Student: What is the target?

Tutor: It is a Tsi6 family immunity protein from an unclassified Microbulbifer, possibly just one domain of it. The binder is a nanobody of 124 residues.

Student: Here are the starting sequences.

Target: MNYSDVEDCADRALEAVVGLESKHGKSPVLESIKNQMIFVRDNARVGKNPVDELPDGKSFTFGILSSREFASPEELLVKEKLNRVARLLF

Nanobody: QVQLQQSGGGLVQAGGSLRLSCAASGRDVSYLWFGWFRQAPGKEREFVGGIIGGGDSTTYADSVRGRFTISRDDAKATVYLQMNSLKPEDTAVYYCATDDDGLIATKPENFDIWGQGTQVTVSS

Folding the sequences together gives this model.
Amino acid sequence: MNYSDVEDCADRALEAVVGLESKHGKSPVLESIKNQMIFVRDNARVGKNPVDELPDGKSFTFGILSSREFASPEELLVKEKLNRVARLLF
Amino acid sequence: QVQLQQSGGGLVQAGGSLRLSCAASGRDVSYLWFGWFRQAPGKEREFVGGIIGGGDSTTYADSVRGRFTISRDDAKATVYLQMNSLKPEDTAVYYCATDDDGLIATKPENFDIWGQGTQVTVSS
């Protein structure tokens, strides 16, 4: 895992999610994805594998949530940023 | 704070069906992960299955896959456990649970918010 790439990719995805939030308002979906990107970024920043740092029994949902909830052209661009994060993690 | 109120359950013969309900209140829960657990006498709570909000993405324990179905009604903020082809070994207290971090979770210690429990008894 390239932790610098994971950190940068998660930070860019986080920025994009914040952008959606600013334009369309807060929602439980956007809050969840934002918190997951902060977790990924912050662990990668200190050289820790974000998947391994989740509590045992827990799994990320940002891929599922974005695939199901993001439909507009703007949202689909953010979904692609999230897909890049997933490709680096898994 | 989210509160979970369970209903359904009871006594049924082997091969029968029951539907459990878990109604959420307190705030918008549309996109949270909800888990179903069960606890037989003298055993620890074990994962049965779960559902994430906004659709029908579900996960099931191997012991119930194909027999149990989890669904939701977003208008009622309610999650359902449909149990078909019930067996005596399905006898347990069933619990629904959630946690407000929005992550998939499969272990009891992953959850802070629990329903009160519903007894299911399957007679042979």
């Amino acid at each position: 895992m390239n932790y610098s790439d994971v950190e940068d990719c998660a930070d860019r995805a986080l920025e994009a999610v914040v952008g959606l939030e600013s334009k369309h308002g807060k929602s439980p979906v956007l809050e969840s994805i934002k918190n997951q990107m902060i977790f990924v970024r912050d662990n990668a920043r200190v050289g820790k594998n974000p998947v391994d740092e989740l509590p045992d029994g827990k799994s990320f949902t940002f891929g599922i949530l974005s695939s199901r909830e993001f439909a507009s052209p703007e949202e689909l661009l953010v979904k692609e940023k999230l897909n890049r994060v997933a490709r680096l993690l898994f | 704070q989210v509160q979970l109120q369970q209903s359904g359950g009871g006594l049924v013969q082997a091969g029968g069906s029951l539907r459990l309900s878990c109604a959420a209140s307190g705030r918008d829960v549309s996109y949270l992960w909800f888990g179903w657990f069960r606890q037989a006498p003298g055993k620890e709570r074990e994962f049965v299955g779960g559902i994430i909000g906004g659709g029908d993405s579900t996960t099931y324990a191997d012991s119930v896959r194909g027999r149990f179905t989890i669904s939701r009604d977003d208008a009622k903020a309610t999650v359902y456990l449909q149990m078909n082809s019930l067996k005596p070994e399905d006898t347990a207290v069933y619990y629904c649970a959630t946690d407000d971090d929005g992550l998939i979770a499969t272990k009891p210690e992953n959850f802070d918010i629990w329903g009160q429990g519903t007894q299911v008894t399957v007679s042979s």

Where is the site?

Tutor: It spans the target's loop from L54 to T61 and its helical residues P28, V29, Q36, I64, L65, R68 and E69. Numbering is sequential along each chain, with no antibody scheme. Every structure and outcome here is computed, and none is measured.

Student: Does A105V give better predicted affinity than the starting design, our running best?

Tutor: No, far poorer. The binder's A105, in CDR3, rests against target K58. With valine, no reliable complex emerges, which suggests there is too little room for a branched side chain.

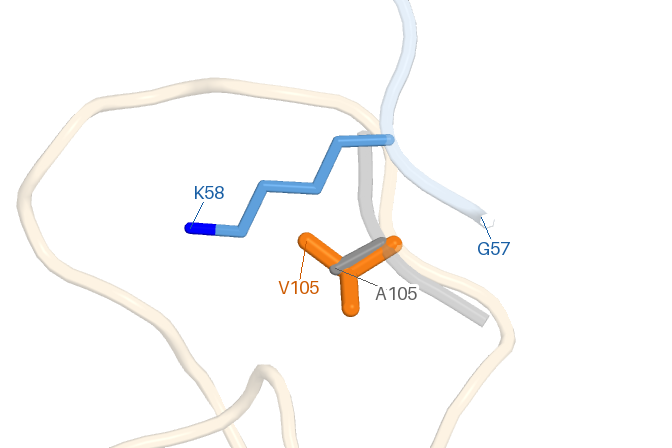
A105V beside target G57 and K58, with the old side chain gray, the new one orange and target residues blue. Dashes in these pictures mark polar contacts in a single prediction; some don't hold up in repeat predictions, and the text doesn't count them.

Student: What is the predicted binding consequence of N110E?

Tutor: Decline. N110, in CDR3, hydrogen-bonds to the backbone of target D56 and lies against K58. Glutamate keeps touching K58 and makes a backbone hydrogen bond there, but cannot donate one to D56. The binder's G102 and T106 also lose their hydrogen bonds to target T61 and G57, respectively.

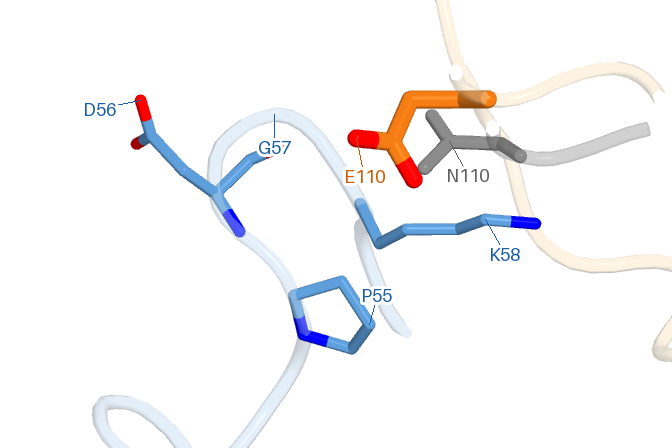
N110E with target P55, D56, G57 and K58.

Student: Is the binder improved by I104V?

Tutor: It appears not; predicted binding worsens. I104, in CDR3, pairs backbone to backbone with target S59 and touches S59 and T61. The shorter valine holds S59 but misses T61, and binder T106 loses a hydrogen bond to target G57. New contacts, from binder S57 to target I64 and binder L103 to target S59, evidently fail to compensate.

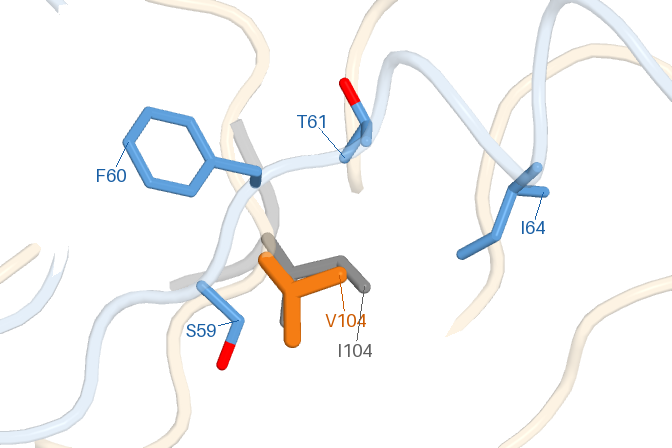
I104V with target S59, F60, T61 and I64.

Student: Would the K107T design be expected to bind less well than the running best?

Tutor: Yes, less well. K107, in CDR3, lies along target D56 and G57 and forms a salt bridge with D56. Threonine, short and uncharged, makes no lasting contact, and the neighbouring T106 loses its hydrogen bonds to G57. Lysine's reach and charge probably help secure this stretch.

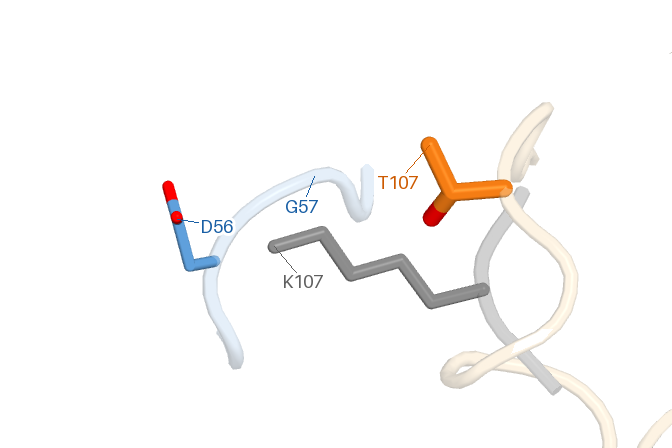
K107T with target D56 and G57.

Student: Would I104N be worth keeping for binding?

Tutor: No, predicted binding declines. Asparagine preserves the backbone pairing with target S59 and touches both S59 and T61, while binder L103 gains contact with target F60. The contacts don't explain the drop. Taken with valine, it hints that both the size and the nonpolar character of isoleucine matter.

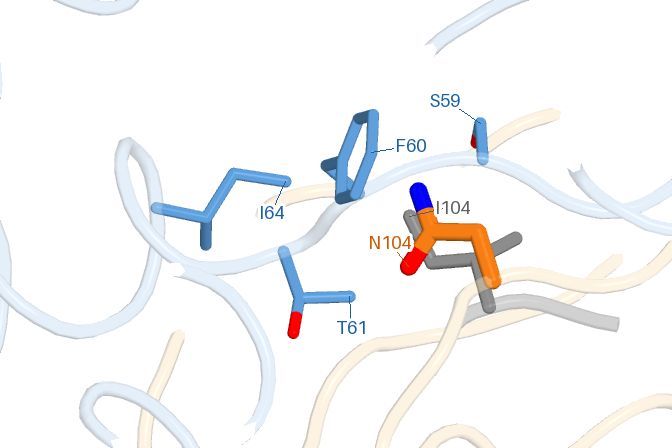
I104N with target S59, F60, T61 and I64.

Student: Does N110Q give better affinity than the running best?

Tutor: No, poorer affinity is predicted. Glutamine retains the amide, the hydrogen bond to target D56 and the contact with K58. However, binder T106 and K107 loosen their hold on target G57, and binder I52 leaves target L65. The extra length may nudge the binder out of position.

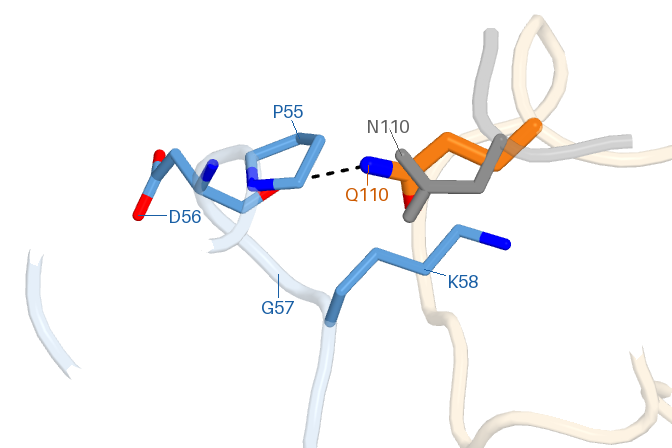
N110Q with target P55, D56, G57 and K58.

Student: How would you sum up the predicted effect of L103H on binding?

Tutor: A steep decline. L103, in CDR3, nestles against target Q36 and K58. With histidine, the binder finds no convincing placement. A rigid, polar ring is plausibly a poor match for the space leucine fills.

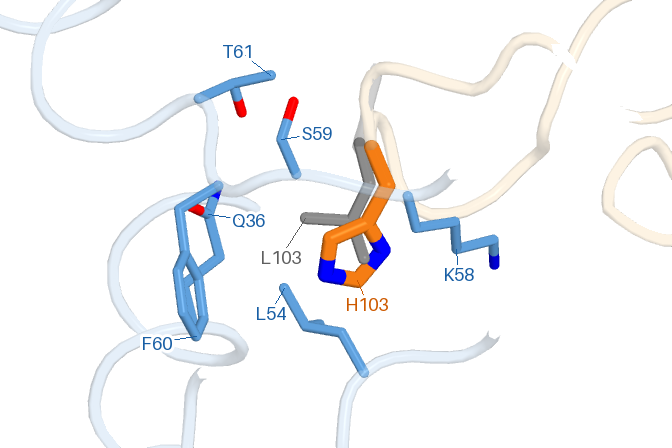
L103H with target Q36, L54, K58, S59, F60 and T61.

Student: Is I52Q an improvement?

Tutor: It appears not; predicted binding worsens sharply. I52, in CDR2, leans on target T61 and L65. The glutamine design has no dependable bound structure to inspect, but a polar amide probably suits this largely hydrophobic patch badly.

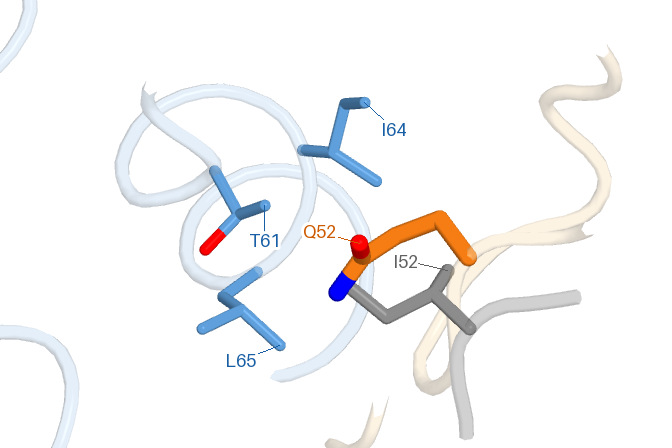
I52Q with target T61, I64 and L65.

Student: Would N110Y bind less well than the running best?

Tutor: Yes, far less well in the prediction. Asparagine fits against target D56 and K58, whereas tyrosine leaves the binder's position uncertain. As even glutamine disturbs nearby contacts, a large ring may be too much to accommodate.

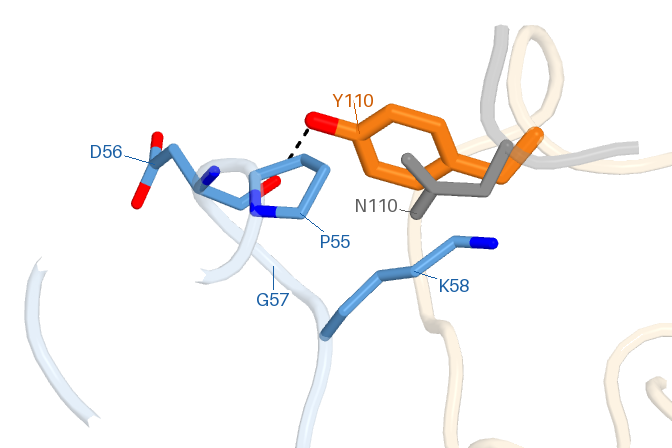
N110Y with target P55, D56, G57 and K58.

Student: If G54Y were adopted, would it be worth keeping?

Tutor: Not especially; predicted binding hardly changes. The binder's G54, in CDR2, only grazes target R68. Tyrosine brushes R68 and E69 without settling on either, so the ring seems to add little.

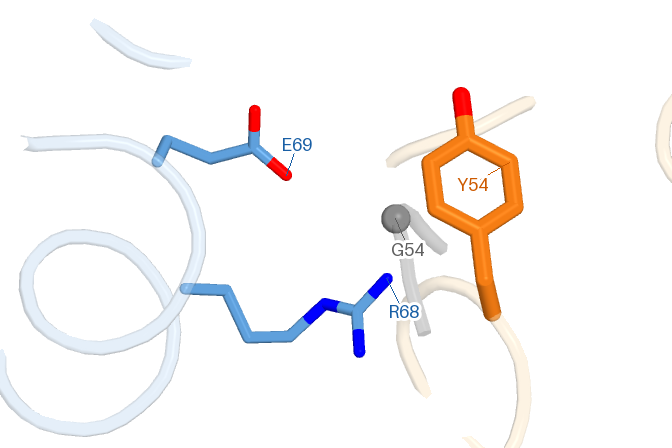
G54Y with target R68 and E69.

Student: Does L103I give better predicted affinity?

Tutor: No, far poorer. Leucine's seat against target Q36 and K58 gives way to a complex too uncertain to interpret. Isoleucine is equally large and hydrophobic but branches nearer the backbone. Together with histidine, that suggests this position depends on leucine's shape.

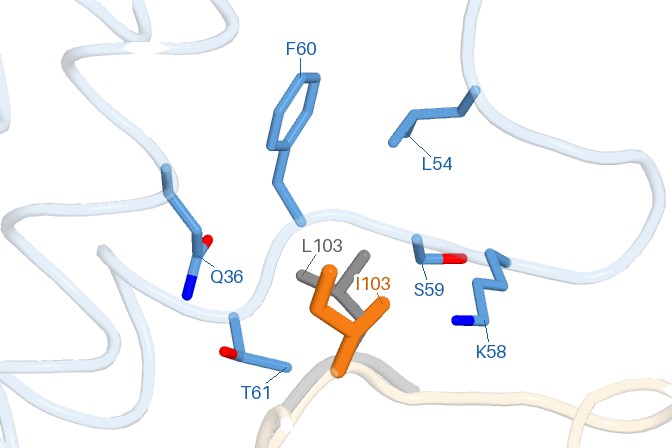
L103I with target Q36, L54, K58, S59, F60 and T61.

Student: What does I52L do to predicted binding?

Tutor: Improvement. Leucine shifts this CDR2 contact from target T61 and L65 to I64. Next door, binder G53 gains a backbone hydrogen bond to target R68, although binder Y31 loses touch with target V29. Leucine stays hydrophobic, unlike glutamine, and its shape may seat CDR2 better against the helix. This design becomes the running best, and I52L is carried forward.

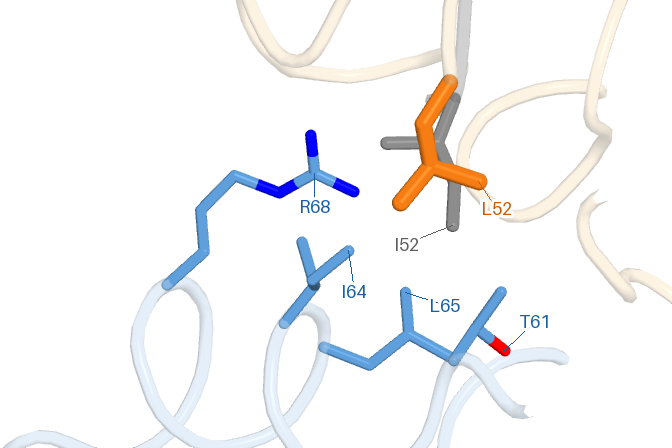
I52L with target T61, I64, L65 and R68.

Student: Is that design improved by D101R?

Tutor: It appears not; predicted binding falls steeply. D101, in CDR3, forms a salt bridge with target K58. With arginine, no credible binding arrangement is found. The likely cause is a bulky positive group facing the lysine where a negative partner used to be.

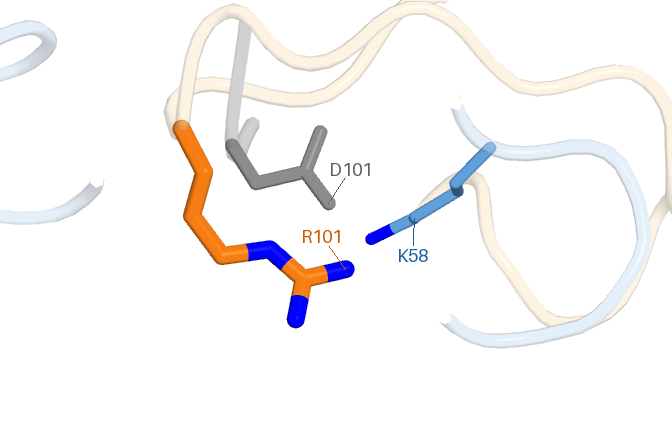
D101R with target K58.

Student: Would N110D bind less well than the running best?

Tutor: Yes, it is expected to. Aspartate matches asparagine in size and still touches target K58, but the hydrogen bond to the D56 backbone goes. As with glutamate, binder G102 and T106 lose their bonds to target T61 and G57. Across the mutations here, the position seems to need both a hydrogen-bond donor and a short side chain.

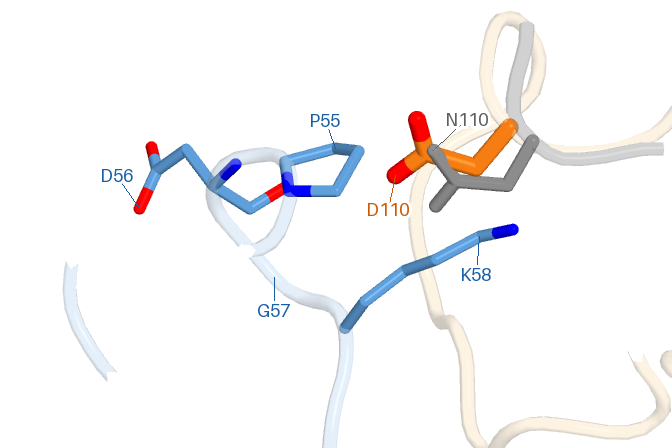
N110D with target P55, D56, G57 and K58.

Student: Would D99G be worth adopting?

Tutor: Not especially; predicted binding is about the same. D99, in CDR3, also forms a salt bridge with target K58. Glycine gives that up, and binder A105 loses its K58 contact too. This bridge looks dispensable, perhaps because D101 still pairs with the lysine. The running best keeps D99.

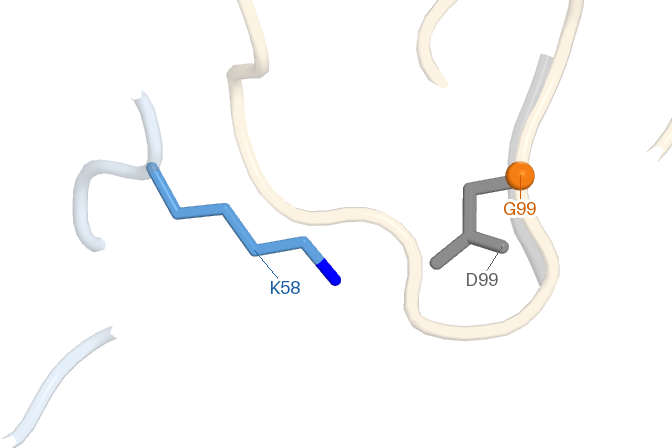
D99G with target K58.

Student: Does G54E give better affinity than the running best?

Tutor: No, the predicted affinity is far poorer. In the running best, binder G54 makes a backbone hydrogen bond to target R68. Glutamate keeps it but adds no salt bridge. Binder G53 loses its own bond to R68, while L52 picks up target T61. Repulsion from target E69 could explain the contrast with neutral tyrosine, but that design lacked I52L, and the contacts hardly account for so large a drop.

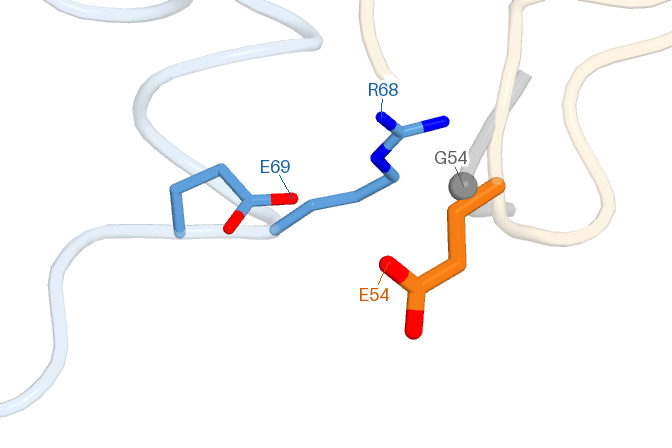
G54E with target R68 and E69.

Student: Give me a verdict on the predicted binding consequence of A105G.

Tutor: Improvement. Without alanine's methyl against target K58, this position only skims G57 and K58, and binder N110 gains contact with G57. The gain comes despite binder G102 losing its hydrogen bond to target T61 and L103 leaving K58. Since valine fares so badly, extra room or backbone freedom may help CDR3 settle. The running best now carries I52L+A105G.

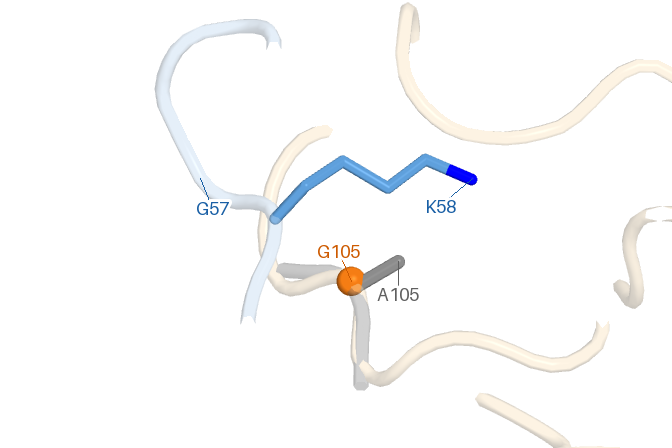
A105G with target G57 and K58.

Student: Is the binder improved by G55F?

Tutor: It appears not; predicted binding worsens. The binder's G55, in CDR2, makes only glancing contact with target R68, whereas phenylalanine lies against L65 and R68. The added contact doesn't explain the decline; possibly the loop needs glycine's flexibility.

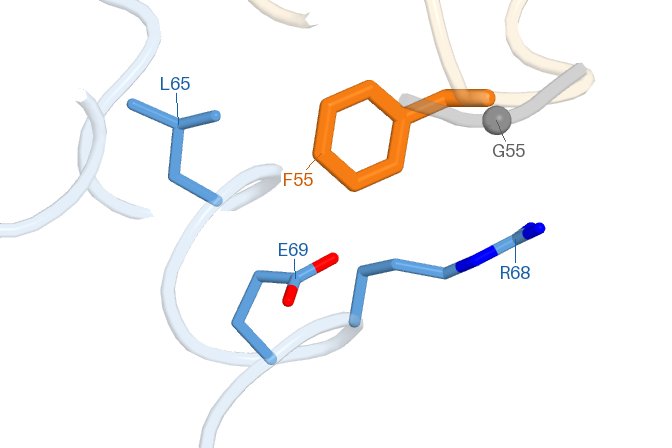
G55F with target L65, R68 and E69.

Student: Would D99Y bind less well than the running best?

Tutor: Yes, less well by prediction. Tyrosine trades the salt bridge with target K58 for a faint touch, although binder G102 and L103 regain their contacts with target T61 and K58. Glycine drops that bridge without evident cost, so bulk is the likelier problem, with the caveat that the glycine design lacked A105G.

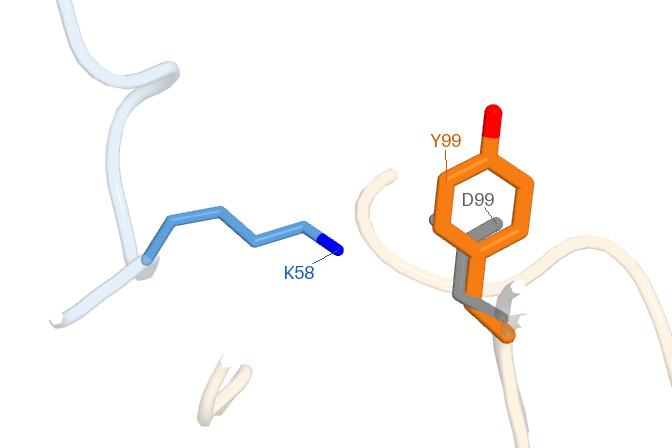
D99Y with target K58.

Student: Which design is best overall?

Tutor: The one with I52L+A105G. It is predicted to bind far better than the start, though its modelled interface is only moderately confident.

Its sequence is: QVQLQQSGGGLVQAGGSLRLSCAASGRDVSYLWFGWFRQAPGKEREFVGGILGGGDSTTYADSVRGRFTISRDDAKATVYLQMNSLKPEDTAVYYCATDDDGLIGTKPENFDIWGQGTQVTVSS

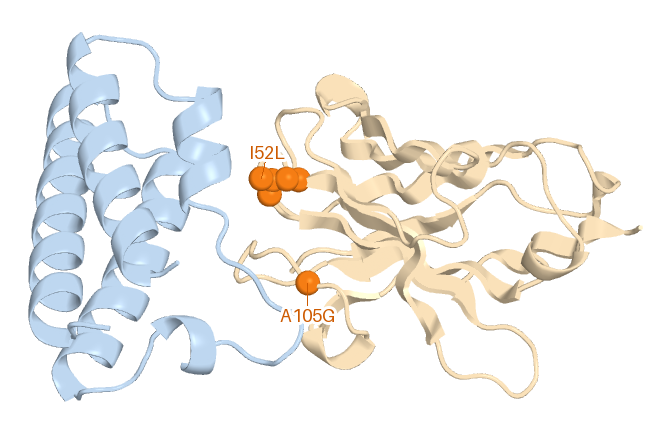
The whole final complex, with the target pale blue, the binder pale orange and the side chains that differ from the start as orange spheres.

Student: What does this target want from a binder?

Tutor: The predictions favor a close fit between CDR3 and the target loop from D56 to T61. On the binder, that means an acidic D101 facing target K58, a long, positive K107 reaching D56, and a short amide at N110 bonding to the D56 backbone. They favor leucine at 103 against target Q36, isoleucine at 104 against S59 and T61, and glycine at 105, with the backbones of I104 and T106 paired to target S59 and G57.

On the helical side, they favor binder L52 against target I64 and L65, with the G53 backbone bonding to target R68. Binder Y31, in CDR1, covers target P28 and V29, though no design mutates it.

They argue against bulk at binder positions 55, 99, 105 and 110, polar replacements at 52, 103 and 104, acids at 54 and 110, and a positive charge at 101. Even among similar hydrophobic residues, shape matters: the predictions prefer leucine to isoleucine at both 52 and 103.